# Reshaping a Nanobody Interface on a MoaD/ThiS Family Protein

The target was a bacterial protein of the MoaD/ThiS family, small sulfur carriers with a ubiquitin-like fold and a tail ending in two glycines. The binder was a nanobody, a single antibody domain that reaches its target through three loops (CDR1, CDR2 and CDR3) and sometimes through its framework. All structures and binding effects described here were computed, and none has been tested in the laboratory. Residues are numbered sequentially along each chain, not by an antibody scheme.

Target sequence: MATIRIPTPLRPYTNGRSDLTVSGGTIGQVLDNLVQQYPALRAHIFNENGELRPFVNLFIGEDNINDLQGTHTPVKEEDRILLIPSIAGG

Starting nanobody sequence: EVQLVESGGGLVQTGDSLRLSCAASGSLFGLGFMAWFRQAPGKQRELVARVPSSGRAYYADFAKVRFTISRDTAKQTVYLQMSSLRPEDTAVYYCAVLVNYDLYWGQGTQVTVSS

Predicted structure:
Amino acid sequence: MATIRIPTPLRPYTNGRSDLTVSGGTIGQVLDNLVQQYPALRAHIFNENGELRPFVNLFIGEDNINDLQGTHTPVKEEDRILLIPSIAGG
Amino acid sequence: EVQLVESGGGLVQTGDSLRLSCAASGSLFGLGFMAWFRQAPGKQRELVARVPSSGRAYYADFAKVRFTISRDTAKQTVYLQMSSLRPEDTAVYYCAVLVNYDLYWGQGTQVTVSS
């Protein structure tokens, strides 16, 4: 469905892969499907309550999803998603 | 590969102004936003401002009044004009650029604002 770029520090948890094709109609669905496929990623993306960690940022193209609809942001087939851990804002 | 060279940091006094520069070179096909982040000791790296390839710049709340980001497309250079500097602005300032859906970082330039 969409392609998500996995940052270098997280690639040990995706078998070394930097680009993954993941299904989902929204960012939230894509992230849920991603961590179901790669369970070791879960703690790096979500807190204990299943909420997106505040220092995890996702971009669709040049846009941070926080400037869009957050985890409800729609995902199209051609979208490229960038995951950036450990930054405040972005 | 992408190379970023930051400059313009230094030691200044409260109330001073400072202009940071970051020149991007190398494989820049698909260059998207250019941005400045900062990291104070013991804190997470945080966005200061970003400017997309087209459209309006975005600023963190602390930067909206005192800082201005701009980019020069001909030089592939992003600038951060900082005014009314305060001790809490003390940090390493990092240039960041999005190229072909990957984020590249500079090595950082230190800004120290004394009382």

The site on the target was mixed. Phe59, Leu82 and Ile84 offered greasy surface on its strands, Arg5 and Arg80 brought positive charge, and Glu62 and Asp67 brought negative charge. The tail, from Ile87 to Gly90, ran beside the nanobody's framework.

In the starting model, CDR1 and CDR2 covered Phe59, Glu62 and Asp67, while CDR3 faced Arg5, Arg80 and Ile84. Framework residues, including Phe37, Arg45 and Leu47, held the tail. Each design below was made from the best design so far and compared with it.

## 1. L98S

The first design carried the CDR3 mutation L98S, and its predicted binding was essentially unchanged, so the starting nanobody remained the best design so far. Leu98 had rested against the target's Glu62; Ser98 made no lasting contact. The modeled pose shifted: Phe33 moved from Glu62 to Leu82, and Phe37 let go of the tail, while the side chain of Gln39 gained hydrogen bonds to the backbone of Ile87 and Ala88. These gains may have offset the losses.

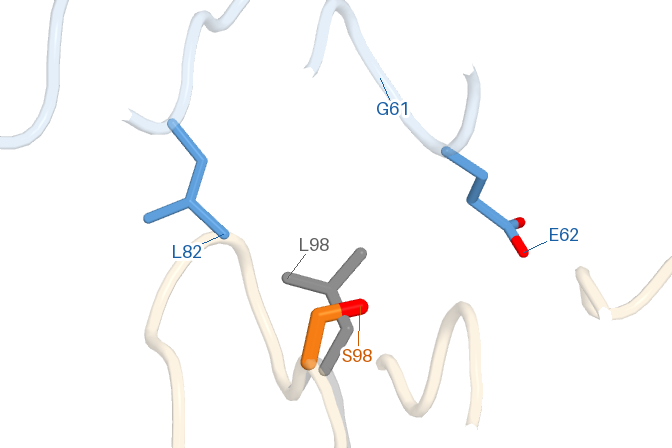
L98S close-up, with the old side chain in gray, the new one in orange and the target's Gly61, Glu62 and Leu82 in blue. Each close-up shows one of several predicted models, with close polar atoms joined by dashes; some don't hold up in repeat predictions, and the text doesn't count them.

## 2. G32R

The second design placed a long, charged side chain in CDR1 through G32R. Predicted binding was much weaker, and the mutation was dropped. Gly32 had only brushed the target's Glu62, and with Arg32 the model no longer settled on a reliable placement. Arginine's charge is opposite to that of glutamate, so the likelier problem was its bulk at a spot that had held no side chain at all.

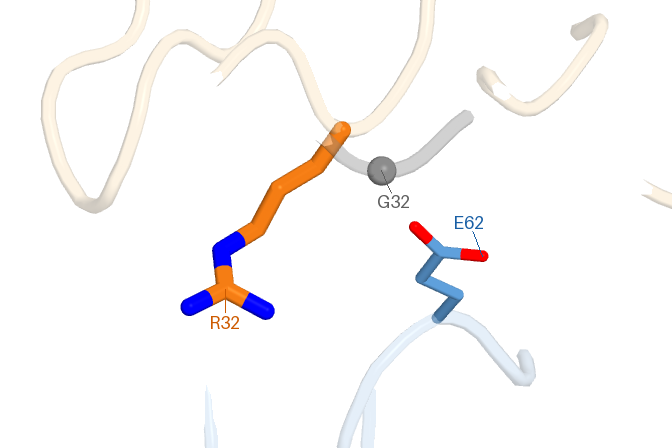
G32R close-up, with the target's Glu62.

## 3. F33Y

Next came F33Y in CDR1, which adds a single hydroxyl group to the ring. Predicted binding was much weaker, leaving the starting nanobody in place. Phe33 had lain against the target's Phe59 and Glu62, with its backbone hydrogen-bonded to Glu62. The model could not position the Tyr33 version with confidence. The ring itself was kept, so the added polar group was probably poorly tolerated here.

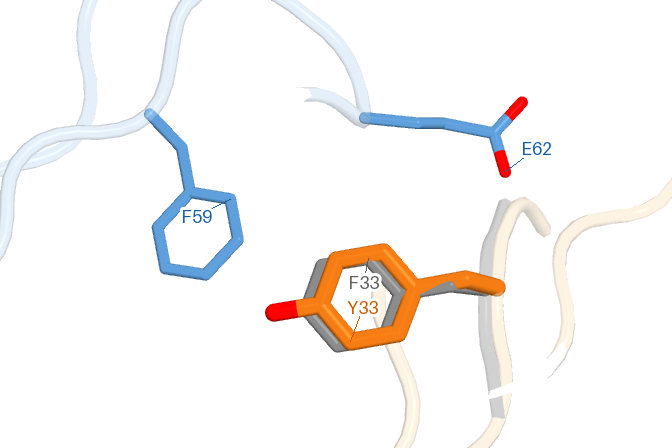
F33Y laid onto the earlier design's pose, with the target's Phe59 and Glu62.

## 4. L103W

In CDR3, L103W exchanged a medium-sized greasy side chain for the largest one available. The result was much weaker predicted binding, and Leu103 was retained. Leu103 had nestled against the target's Ile84, while the Trp103 model gave no dependable interface. Both side chains are largely nonpolar, which points to size as the probable difficulty.

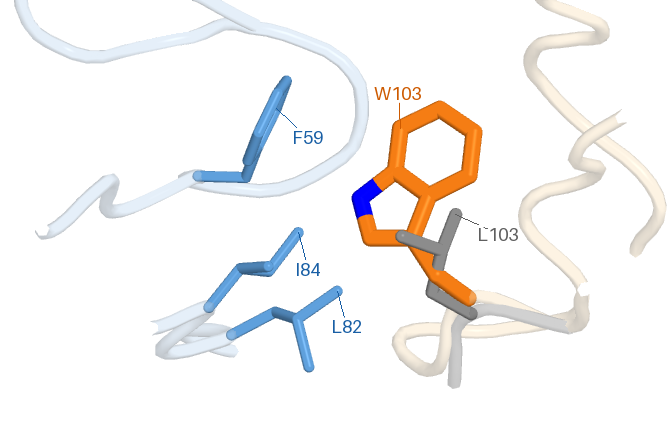
L103W laid onto the earlier design's pose, with the target's Phe59, Leu82 and Ile84.

## 5. F33M

CDR1 was revisited with F33M, which keeps a greasy side chain but removes the ring. Predicted binding was again much weaker, and Phe33 stayed. This time the interface was still modeled: Met33 touched the target's Phe59 and kept the backbone hydrogen bond to Glu62. What disappeared was side-chain packing against Glu62, both from position 33 and from Leu98. A flexible, non-aromatic chain seems a poor stand-in for the flat ring.

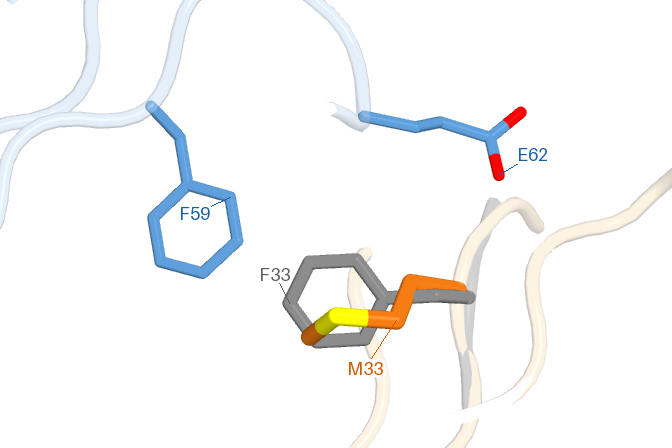
F33M close-up, with the target's Phe59 and Glu62.

## 6. R50P

The mutation R50P, in CDR2, replaced a long charged side chain with a short, rigid one. Predicted binding was much weaker, so Arg50 was kept. Arg50 had been busy: it packed on the target's Phe59 and Gly90, formed a salt bridge with Asp67, and used its side chain to hydrogen-bond the backbone of Gly90. Proline cannot offer that charge or those side-chain hydrogen bonds, a plausible reason why the model lost a trustworthy pose.

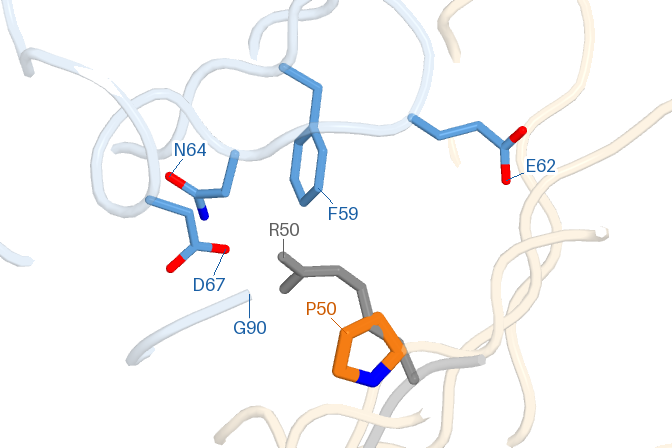
R50P laid onto the earlier design's pose, with the target's Phe59, Glu62, Asn64, Asp67 and Gly90.

## 7. F33Q/Y101W

Two mutations were made together here, F33Q in CDR1 and Y101W in CDR3. Predicted binding was much weaker, and neither was carried forward. Phe33 had covered the target's Phe59 and Glu62, and Tyr101 had packed on Arg80; neither replacement was placed with confidence. Losing the greasy ring at 33 probably hurt, in line with the other changes there, but this pair cannot show what Trp101 did by itself.

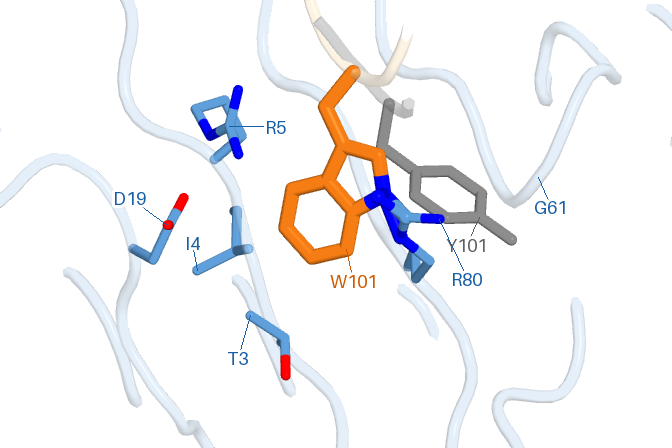
Y101W close-up, with target residues including Arg5, Gly61 and Arg80.

## 8. L103I

Position 103 in CDR3 was tried again with L103I, which moves a branch of the side chain without changing its size. Predicted binding was stronger, and this became the best design so far. Leu103 had packed on the target's Ile84 alone; Ile103 packed on both Leu82 and Ile84. Its different shape probably suited this greasy patch a little better.

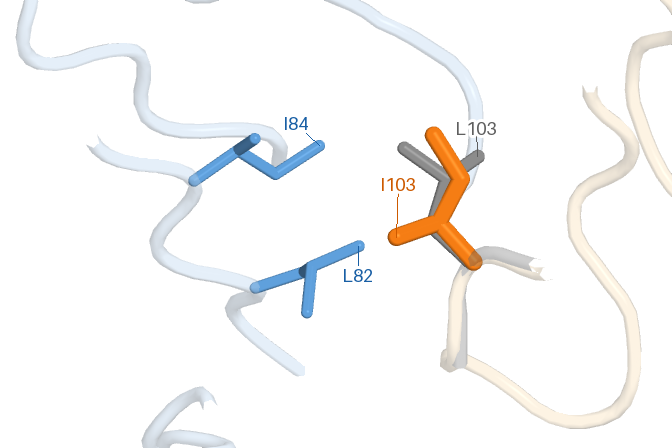
L103I close-up, with the target's Leu82 and Ile84.

## 9. R50E/S53R

With Ile103 in place, two CDR2 mutations were combined: R50E, which reverses a charge, and S53R, which introduces one. Predicted binding was much weaker, and both were discarded. Arg50 had paired with the target's Asp67, and Ser53 had hydrogen-bonded Glu62 through both backbone and side chain. No reliable pose survived. Glu50 would be expected to repel Asp67, though the shares of the two mutations cannot be separated.

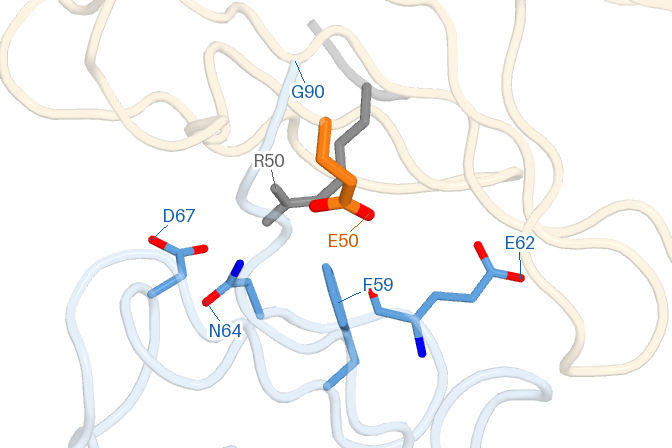
R50E close-up, with the target's Phe59, Glu62, Asn64, Asp67 and Gly90.

## 10. N100D

The CDR3 mutation N100D changed a neutral side chain into a negative one of nearly the same size. Predicted binding was much weaker, and Asn100 was restored. Asn100 had made only marginal contact with the target's Arg5, and the Asp100 model was not confidently docked. A negative charge near an arginine might have been expected to help, so the contacts do not explain this result.

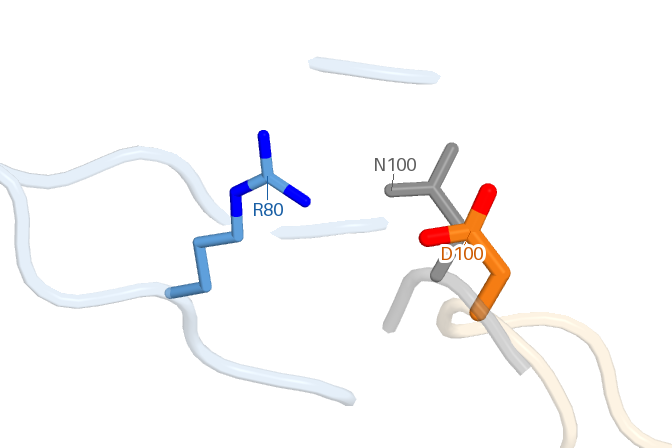
N100D close-up, with the target's Arg80.

## 11. S53N

In CDR2, S53N swapped one small polar side chain for a somewhat larger one. Predicted binding was much weaker, so Ser53 was kept. Ser53 had met the target's Glu62 with two hydrogen bonds, one from its backbone and one from its side chain. Asparagine can also form hydrogen bonds, yet the model lost its confident placement, which suggests that the extra size was unwelcome.

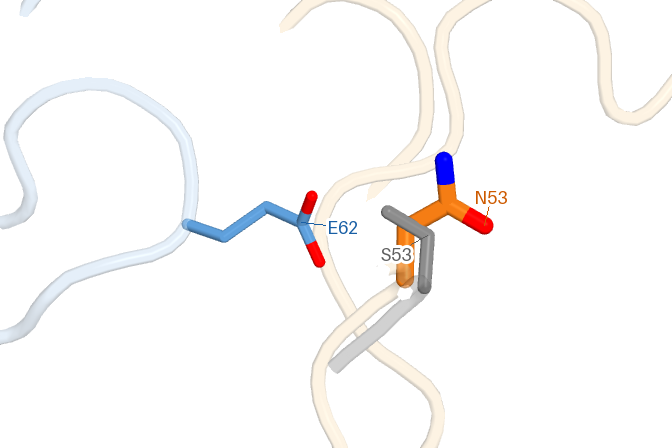
S53N laid onto the earlier design's pose, with the target's Glu62.

## 12. F33I

F33I put a branched, greasy side chain at the CDR1 position already examined. Predicted binding was much weaker, and Phe33 stayed once more. The contacts at stake were the same, packing on the target's Phe59 and Glu62 plus the backbone hydrogen bond to Glu62, and the model could not reproduce them reliably. Isoleucine is nonpolar but has no ring, so greasiness alone appears insufficient.

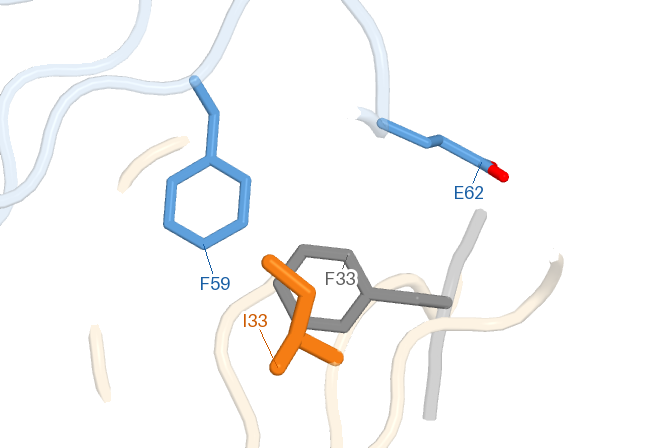
F33I close-up, with the target's Phe59 and Glu62.

## 13. S54D

S54D added a negative charge in CDR2. Predicted binding was stronger, and the mutation joined L103I in the best design so far. Neither Ser54 nor Asp54 held a steady contact with the target; the differences appeared in the framework. Phe37 released the tail, the side chain of Gln39 hydrogen-bonded the backbone of Ile87, Lys43 paired backbone to backbone with Gly89, and Arg45 shifted its own such bond from Ala88 to Ile87. How a change at 54 led to this is not evident from the contacts.

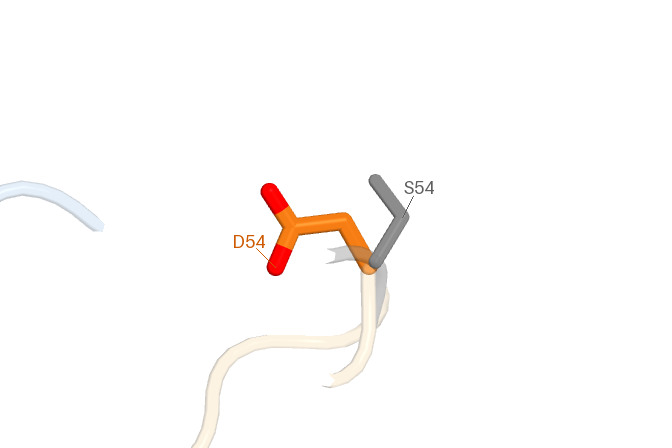
S54D close-up; no target residue is close enough to be drawn.

## 14. D102Y

In CDR3, D102Y traded a negative side chain for a large aromatic one. Predicted binding was much weaker, and Asp102 was retained. Asp102 had formed salt bridges with the target's Arg5 and Arg11. Tyr102 still packed on Arg5 but carried no charge to pair with either arginine, the likeliest cause of the loss. The pose also shifted, and the framework contacts with the tail returned to their arrangement before S54D.

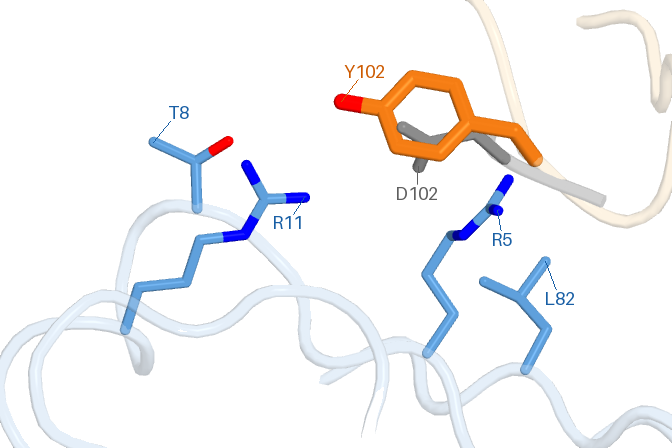
D102Y close-up, with the target's Arg5, Thr8, Arg11 and Leu82.

## 15. G30S

G30S introduced a small polar side chain in CDR1. Predicted binding was about the same, so the best design so far did not change. Neither Gly30 nor Ser30 kept a steady contact with the target, and no other contact changed. A small mutation away from the interface would be expected to matter little.

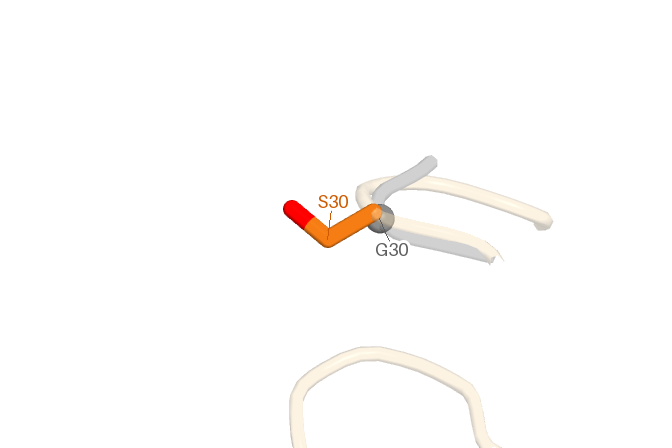
G30S close-up; no target residue is close enough to be drawn.

## 16. R50H/Y58F

Two CDR2 mutations were paired in this design: R50H, which shortens a basic side chain, and Y58F, which removes a hydroxyl group. Predicted binding was stronger, and both were carried forward. Arg50 had packed on the target's Phe59 and Asn64, bridged to Asp67, and hydrogen-bonded the backbone of Glu62 through its side chain. His50 kept the packing on Phe59 and that hydrogen bond but gave up the salt bridge. Phe58 packed on Asp67 just as Tyr58 had. Tyr101 gained a backbone hydrogen bond to Arg5, while Leu98 lost its packing on Glu62. The contacts do not reveal which mutation helped.

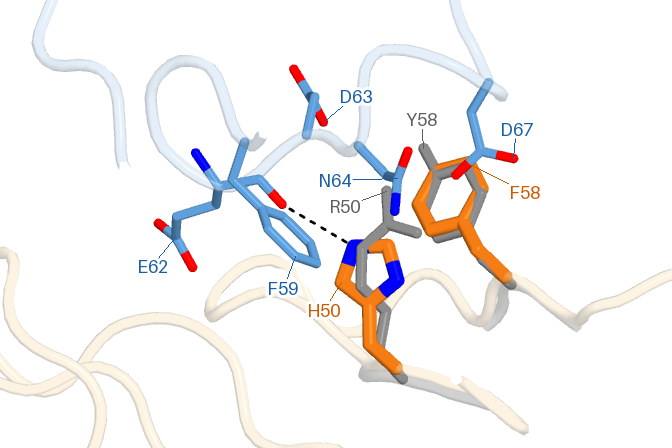
R50H/Y58F close-up, with the target's Phe59, Glu62, Asp63, Asn64 and Asp67.

## The overall best design

The design carrying L103I, S54D, R50H and Y58F finished as the overall best, with much stronger predicted binding than the starting nanobody and a confidently modeled interface.

Final nanobody sequence: EVQLVESGGGLVQTGDSLRLSCAASGSLFGLGFMAWFRQAPGKQRELVAHVPSDGRAFYADFAKVRFTISRDTAKQTVYLQMSSLRPEDTAVYYCAVLVNYDIYWGQGTQVTVSS

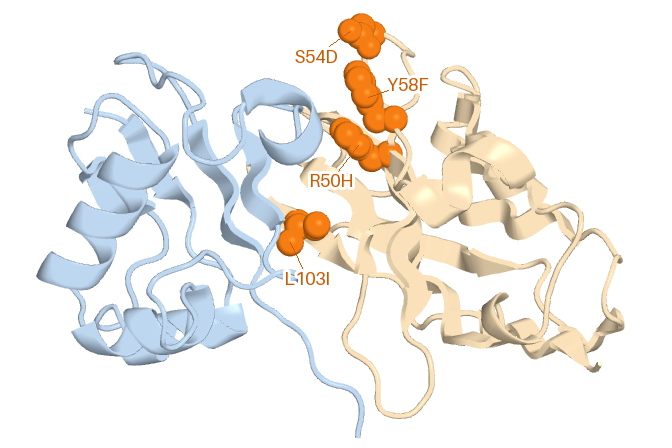
The whole final complex, with the target in pale blue, the binder in pale orange and the side chains that differ from the start as orange spheres.

## What this target wants from a binder

The predictions favor phenylalanine at position 33, lying against the target's Phe59 and Glu62. Tyrosine, methionine and isoleucine each weakened predicted binding greatly, as did glutamine alongside Y101W, so both the ring and its nonpolar character seem to matter. Position 103 favors a medium-sized, branched, greasy side chain against Ile84: isoleucine beat leucine, while tryptophan was probably too large.

Charge matters most clearly at position 102, where aspartate faces Arg5 and Arg11 and an uncharged tyrosine did poorly. Near Glu62, the small Ser53 is best left alone, and position 32 is best kept as glycine. Asn100 also seems worth keeping, although the reason is unclear.

Position 50 needs a more careful reading. Proline failed, and so did glutamate when combined with S53R, but histidine did well alongside Y58F. A side chain that reaches Phe59 and hydrogen-bonds the backbone of Glu62 therefore looks useful, while the salt bridge to Asp67 appears dispensable in that setting. Finally, S54D helped without touching the target, whereas L98S and G30S changed little: contacts are a guide to predicted binding, not a full account of it.